Mutations in an antibody Fv directed at a Ruminococcus transposon-transfer assisting family protein

A binder at this site must cover hydrophobic side chains on several helices while accommodating the acidic residues, asparagines and arginine that lie among them. The target is a transposon-transfer assisting family protein from Ruminococcus, and the binder is an antibody Fv. All structures and binding effects described here are computed estimates that await experimental confirmation.

Target sequence: MKDFTVEELNFLCILRDIDRKDTINNIVEATPYIADDDVRKIGERLLVTLETMTDAEYNDISFDETFEE

Starting design: VH: QVQLVQSGAEVKKPGSSVKVSCKASGYTFTSYHISWVRQAPGQGLEWIGGIRPRSGIINYNAKFQGRVTITVDKSTTTAYMELSSLRSEDTAVYFCARAPYPGILFGMDVWGQGTTVTVSS VL: DIQMTQSPSSLSASVGDRVTITCKASQSVLSLLAWYQQKPGKAPKFLIYAASTRASGVPDRFSGSGSGTDFTLTISSLQPEDFATYFCQQYFSRSQTFGQGTKLEIK

This is the structural model for those sequences.
Amino acid sequence: MKDFTVEELNFLCILRDIDRKDTINNIVEATPYIADDDVRKIGERLLVTLETMTDAEYNDISFDETFEE
Amino acid sequence: QVQLVQSGAEVKKPGSSVKVSCKASGYTFTSYHISWVRQAPGQGLEWIGGIRPRSGIINYNAKFQGRVTITVDKSTTTAYMELSSLRSEDTAVYFCARAPYPGILFGMDVWGQGTTVTVSS
Amino acid sequence: DIQMTQSPSSLSASVGDRVTITCKASQSVLSLLAWYQQKPGKAPKFLIYAASTRASGVPDRFSGSGSGTDFTLTISSLQPEDFATYFCQQYFSRSQTFGQGTKLEIK
């Protein structure tokens, strides 16, 4: 399925919403406030991934997977 | 004007629970995350958890998982944090704070005044 | 959790001095780092976000820098109202953490 980097998963977990479309909207709304190129690139990669997946694939993402913290 | 106004000081016995309220005004409540942070006397800041009022999605600090419940009431634009099974080390000032939407990008821009919770035998 | 370690724990300085406070993360937080000022008995005040962007209304004598694991807060010309404790905070992970604080005392 989808393998997210640690950075992508963290970003996604914080901006996630109930469904894929709302999560996409959250990332789009964040973009004008991203000055850091590395953070912006994470957002851009996530948008591409989220826009190309199905709603079913989105619903299968595990947000319970955490780092060893 | 944007404000977060918290409920008043509490004195509690070990083993009991406390519920702190945080009334938001002056902004669109569902457009900001609400986080809870505590500060024990003479100590630093400790993040407890946060909630997205629009969706109800909650993240908890694992240290508090199982003892803390964070909720919102959108109709009164109020957030709540309830901490159960209180111990003396839970004595602290408890703050609510909002984070601009999208919250990850800005940190906590407006803070409540703090609520002192004292847990003593 | 990502540990945030500040240095020094305290310092004393005179009005007009340039001071630098550092914050070190146990792993990369990219540039998702904020700085707060807290005076005794008050809630923290938002100073810096995204490592280097000043919050609205913050004087330009406050500046932040760094990315990854090493961050600094600089006050270029210390004023009497700047005595306070300063905290860094990472908001990269969903389990957010703060540095232990740096107490700045004015001589």

Numbering is sequential along each chain and follows no antibody scheme. Binder residues are marked heavy or light, and unmarked residues belong to the target. Each variant is built on and compared with the reference, the best design so far, which at first is the starting design.

Variant 1. Mutating heavy glycine 103 to threonine, in CDR-H3, leaves predicted binding essentially unchanged. Glycine makes no steady contact, and threonine only grazes Ile14. Heavy Arg52 gains a salt bridge to Asp17 while heavy Arg54 loses its hydrogen bond to Asn26, changes that may offset each other. The reference stands.

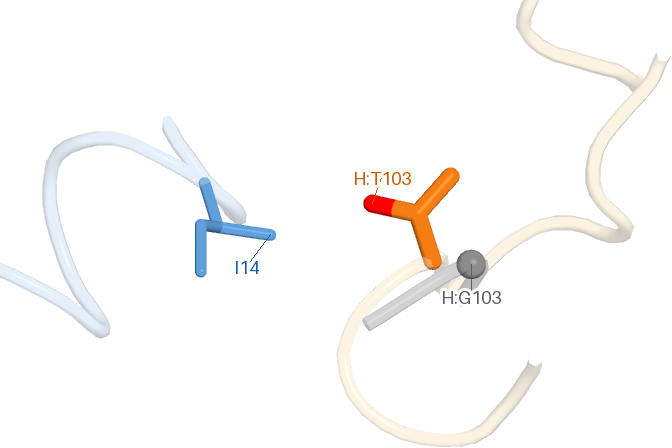
Heavy glycine 103 to threonine beside Ile14, with the old side chain gray, the new one orange and the target blue. Each close-up shows one of several predicted models, with close polar atoms joined by dashes; the text follows the consensus of the predictions, so the two can differ.

Variant 2. Carrying heavy glycine 103 to threonine and light arginine 94 to tyrosine, the binder is expected to attach about as firmly as before. In CDR-L3, arginine touches Cys13 and hydrogen-bonds to the Phe63 backbone, but lies near the positive Arg16. Tyrosine removes both the bond and the likely repulsion, resting against Cys13, Ile14 and Phe67. Neither mutation is kept.

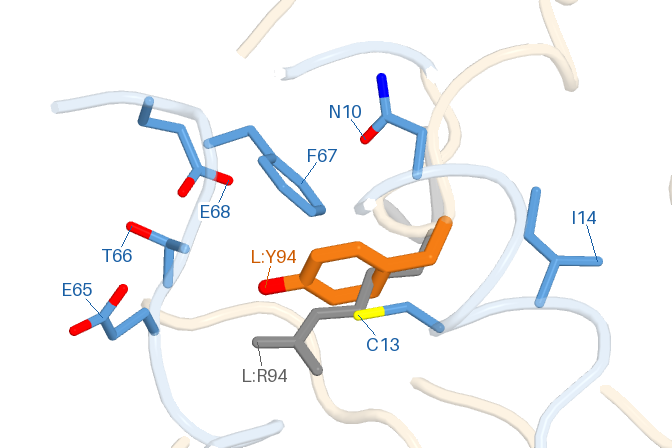
Light arginine 94 to tyrosine, with target residues including Cys13, Ile14 and Phe67.

Variant 3. When heavy isoleucine 57 to valine is introduced in CDR-H2, the modelled complex is about as tight. Valine still reaches Arg16 and Asp17, suggesting that isoleucine's extra carbon is dispensable here. The reference stands.

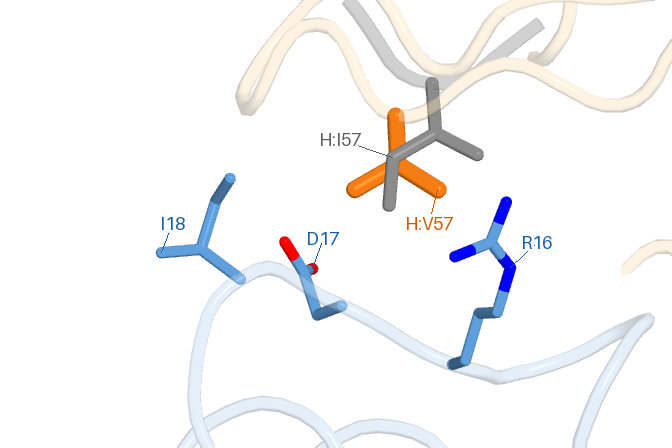
Heavy isoleucine 57 to valine beside Arg16, Asp17 and Ile18.

Variant 4. For heavy isoleucine 58 to threonine with light leucine 30 to tyrosine, the predicted binding outlook is strongly positive. In CDR-L1, leucine reaches only Val39, whereas tyrosine also covers Glu7, Asp36, Asp38 and Ile42. A ring with a polar tip plausibly suits this mixed hydrophobic and acidic patch. Heavy position 58 in CDR-H2, previously without steady contact, now hydrogen-bonds to Arg16 through its backbone. The two contributions cannot be separated, and both mutations enter the new reference.

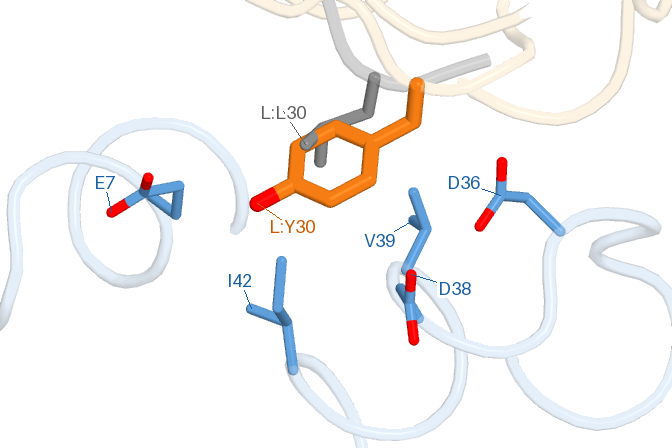
Light leucine 30 to tyrosine among Glu7, Asp36, Asp38, Val39 and Ile42.

Variant 5. With light tyrosine 30 to asparagine and light arginine 94 to histidine, predicted binding is impaired. Asparagine retains only the Val39 contact. Histidine preserves arginine's contacts with Asn10, Cys13 and Phe67 and adds a hydrogen bond to Asn10. The missing ring is thus the likelier cause, though it is not isolated. Both mutations are dropped.

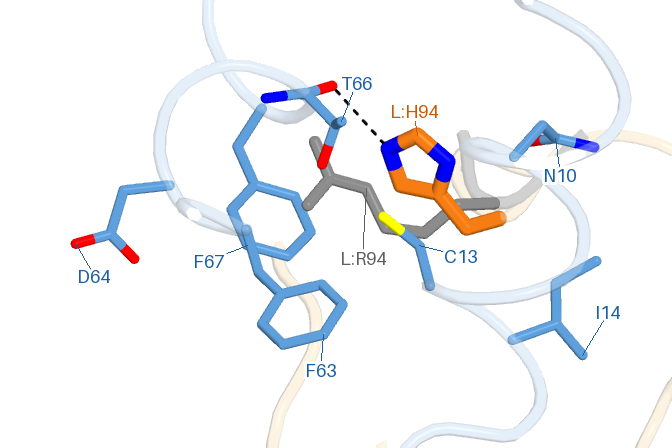
Light arginine 94 to histidine, with target residues including Asn10, Cys13 and Phe67.

Variant 6. Carrying heavy proline 102 to leucine in CDR-H3, the binder is expected to attach less firmly. Leucine keeps proline's contacts with Leu15 and Ala30 and adds Asn26 and Glu29, but heavy Ile104 leaves Ile14 and light Phe92 leaves Val39. Proline's rigid ring may hold the loop in a useful shape, and it is retained.

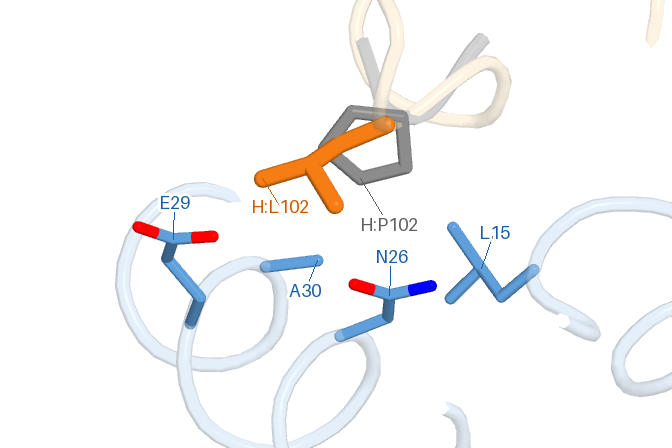
Heavy proline 102 to leucine near Leu15, Asn26, Glu29 and Ala30.

Variant 7. When light tyrosine 30 to phenylalanine is introduced, the modelled complex is weaker. The ring still lies against Asp36, Asp38 and Val39 but no longer reaches Glu7 or Ile42. Only the hydroxyl is removed, so its reach and polarity appear to matter. Tyrosine stays.

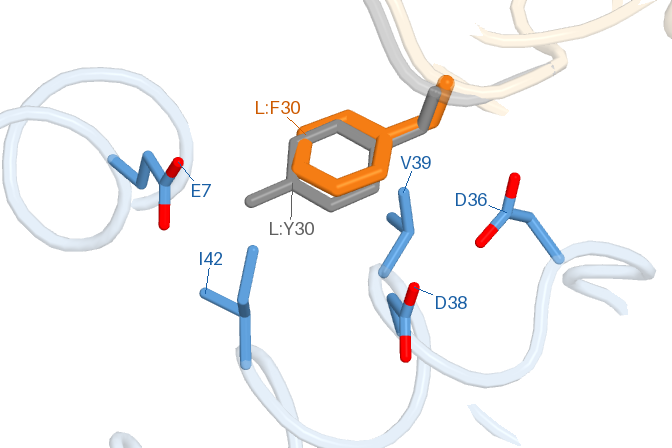
Light tyrosine 30 to phenylalanine among Glu7, Asp36, Asp38, Val39 and Ile42.

Variant 8. For heavy glycine 103 to threonine on the present reference, the predicted binding outlook is positive. Both residues merely brush Ile14, so the effect is probably indirect, perhaps through a less flexible loop. Heavy Arg52 exchanges its contacts with Ile14, Leu15 and Arg16 for a salt bridge to Asp17, while heavy Tyr101 gains hydrogen bonds to the Leu15 and Arg16 backbones. The mutation, neutral in variant 1, joins the reference.

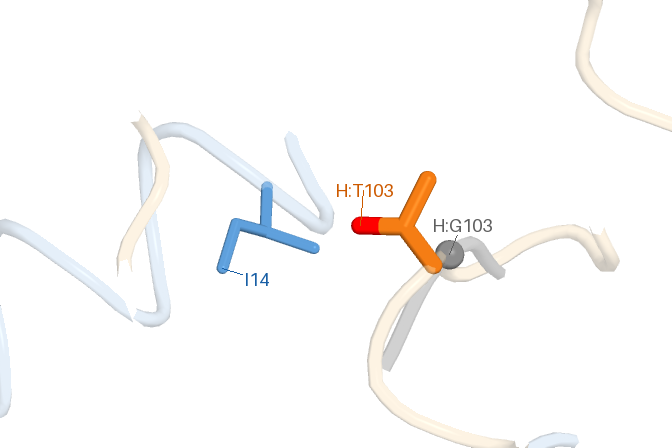
Heavy glycine 103 to threonine next to Ile14.

Variant 9. Mutating heavy isoleucine 57 to histidine impairs predicted binding. Both side chains lie against Arg16 and Asp17, so the local contacts do not explain the result, although light Arg94 loses touch with Phe67. Isoleucine stays.

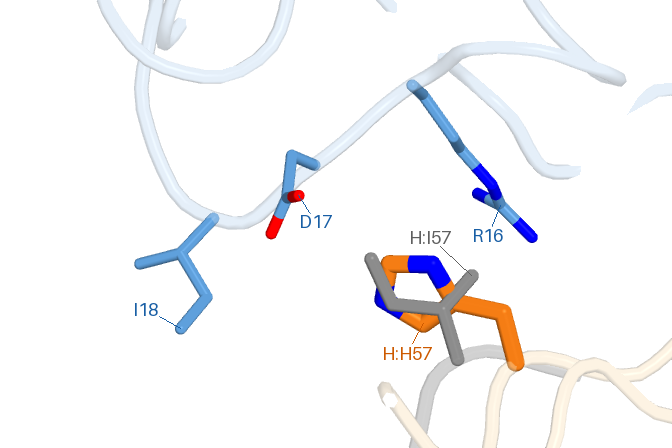
Heavy isoleucine 57 to histidine beside Arg16, Asp17 and Ile18.

Variant 10. Carrying light arginine 94 to tyrosine, the binder is expected to attach more firmly. Tyrosine keeps the backbone hydrogen bond to Asn10 and the contacts with Cys13 and Ile14, but gives up Phe67, and heavy Tyr101 loses bonds to Arg16 and Asn26. These contacts do not account for the gain, though a neutral ring may suit Cys13 and Ile14 better than a charge does. This variant becomes the reference.

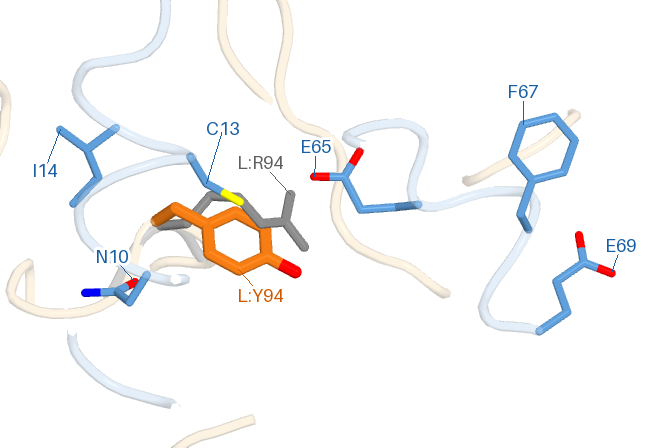
Light arginine 94 to tyrosine, with target residues including Asn10, Cys13, Ile14 and Phe67.

Variant 11. When heavy tyrosine 101 to isoleucine and heavy leucine 105 to phenylalanine are introduced in CDR-H3, the modelled complex is much weaker. Isoleucine loses tyrosine's hydrogen bonds to the Ile14 and Leu15 backbones and makes no steady contact. Phenylalanine keeps leucine's contact with Ile34 but exchanges Tyr33 for Phe11, and heavy Ile104 loses Ile34, possibly through crowding. Either mutation could be responsible, and both are dropped.

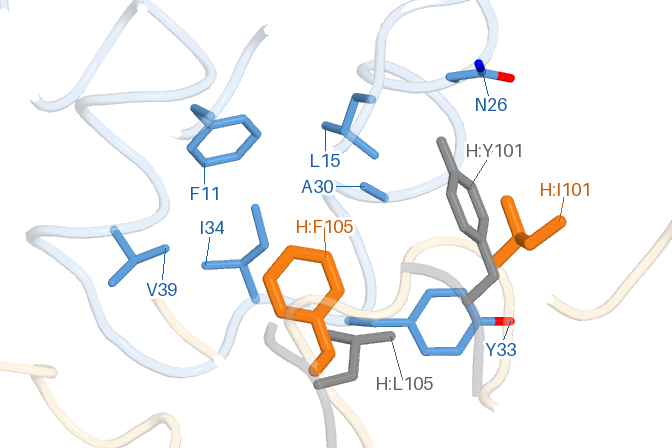
Heavy tyrosine 101 to isoleucine and heavy leucine 105 to phenylalanine, with target residues including Phe11, Leu15, Tyr33 and Ile34.

Variant 12. For heavy tyrosine 101 to glutamine, the predicted binding outlook is roughly neutral. Glutamine abandons Ile14 and Leu15, but new hydrogen bonds from heavy Arg52 to the Ile14 backbone and from light Ser31 to Asp36 may compensate. The reference stands.

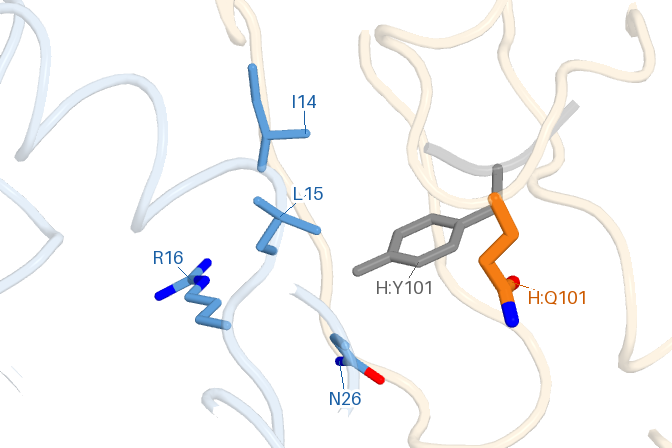
Heavy tyrosine 101 to glutamine near Ile14, Leu15, Arg16 and Asn26.

Variant 13. Mutating heavy isoleucine 57 to glutamate impairs predicted binding. Glutamate forms a salt bridge with Arg16 but loses contact with the like-charged Asp17. Heavy Arg52, Thr58 and Asn59 also lose hydrogen bonds, which may outweigh the new charge pairing. The mutation is dropped.

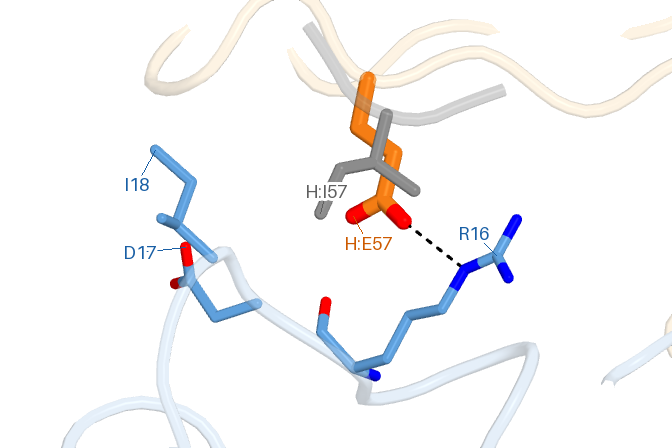
Heavy isoleucine 57 to glutamate beside Arg16, Asp17 and Ile18.

Variant 14. Carrying heavy tyrosine 101 to leucine and heavy phenylalanine 106 to tyrosine, the binder is expected to attach with similar firmness. Leucine loses the Ile14 and Leu15 contacts, with the same possible compensation as in variant 12. Heavy position 106 in CDR-H3 makes no steady contact with either side chain. This tolerance at heavy 101 casts suspicion on heavy Phe105 in variant 11, without proving it responsible. The reference stands.

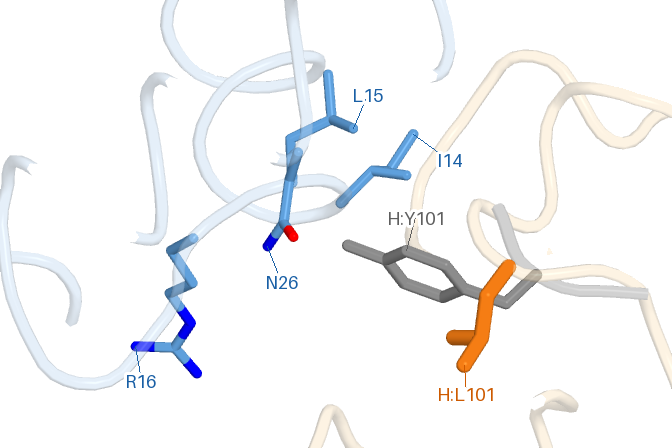
Heavy tyrosine 101 to leucine near Ile14, Leu15, Arg16 and Asn26.

Variant 15. When light phenylalanine 92 to glutamine is introduced in CDR-L3, the modelled complex is weaker. The backbone hydrogen bond to Asn10 survives, but packing against Glu7 and Ile42 disappears. Light Tyr30 also loses its packing against Glu7, and light Tyr94 leaves Ile14, suggesting that the ring supports both tyrosines. Phenylalanine stays.

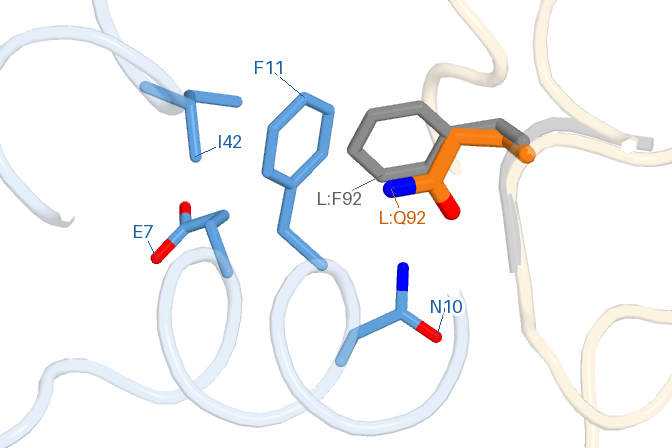
Light phenylalanine 92 to glutamine among Glu7, Asn10, Phe11 and Ile42.

Variant 16. For heavy isoleucine 57 to lysine with heavy isoleucine 104 to histidine, the predicted binding outlook is negative. Lysine still touches Arg16 and Asp17 but brings positive charge close to the arginine. In CDR-H3, histidine keeps Ile14 and loses the hydrophobic Phe11 and Ile34. The binder also shifts on the target. Neither mutation can be singled out, and both are dropped.

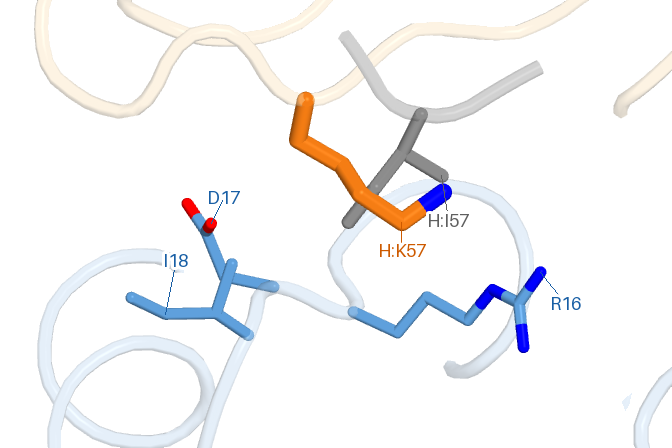
Heavy isoleucine 57 to lysine beside Arg16, Asp17 and Ile18.

The best design overall is variant 10, which combines heavy isoleucine 58 to threonine, heavy glycine 103 to threonine, light leucine 30 to tyrosine and light arginine 94 to tyrosine. It is predicted to bind far better than the starting design, and its interface is modelled with confidence.

Final design: VH: QVQLVQSGAEVKKPGSSVKVSCKASGYTFTSYHISWVRQAPGQGLEWIGGIRPRSGITNYNAKFQGRVTITVDKSTTTAYMELSSLRSEDTAVYFCARAPYPTILFGMDVWGQGTTVTVSS VL: DIQMTQSPSSLSASVGDRVTITCKASQSVYSLLAWYQQKPGKAPKFLIYAASTRASGVPDRFSGSGSGTDFTLTISSLQPEDFATYFCQQYFSYSQTFGQGTKLEIK

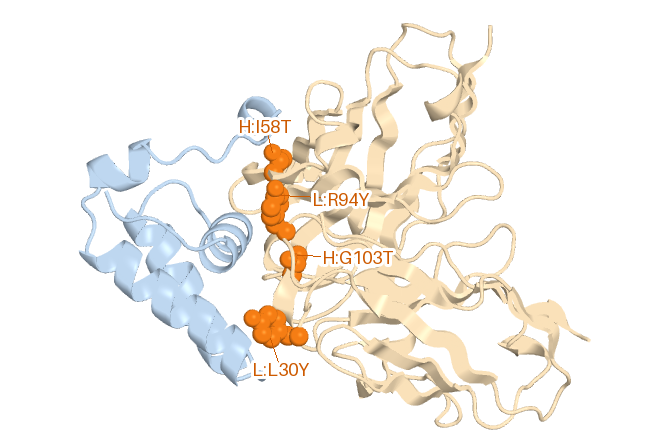
The final complex, with the target pale blue, the binder pale orange and the mutated side chains as orange spheres.

On the light chain, the predictions favor aromatic side chains: tyrosine at 30, which covers Asp38, Val39 and Ile42 and hydrogen-bonds to Glu7 in the final model, phenylalanine at 92 against Glu7 and Ile42, and tyrosine at 94 over Cys13 and Ile14. On the heavy chain, they favor proline at 102, threonine at 103, and aliphatic residues at 104 and 105 against Phe11, Ile14, Tyr33 and Ile34. Heavy 57 suits a branched aliphatic residue beside Arg16 and Asp17, with polar contacts supplied by heavy Arg52, Asn59 and the Thr58 backbone. Heavy 101 tolerates glutamine or leucine. Heavy Thr103 and light Tyr94 show a benefit only once heavy Thr58 and light Tyr30 are present.

The predictions disfavor histidine or glutamate at heavy 57, leucine at heavy 102, and removal of the hydroxyl at light 30 or the ring at light 92. Paired mutations argue less certainly against lysine at heavy 57, histidine at heavy 104 and phenylalanine at heavy 105.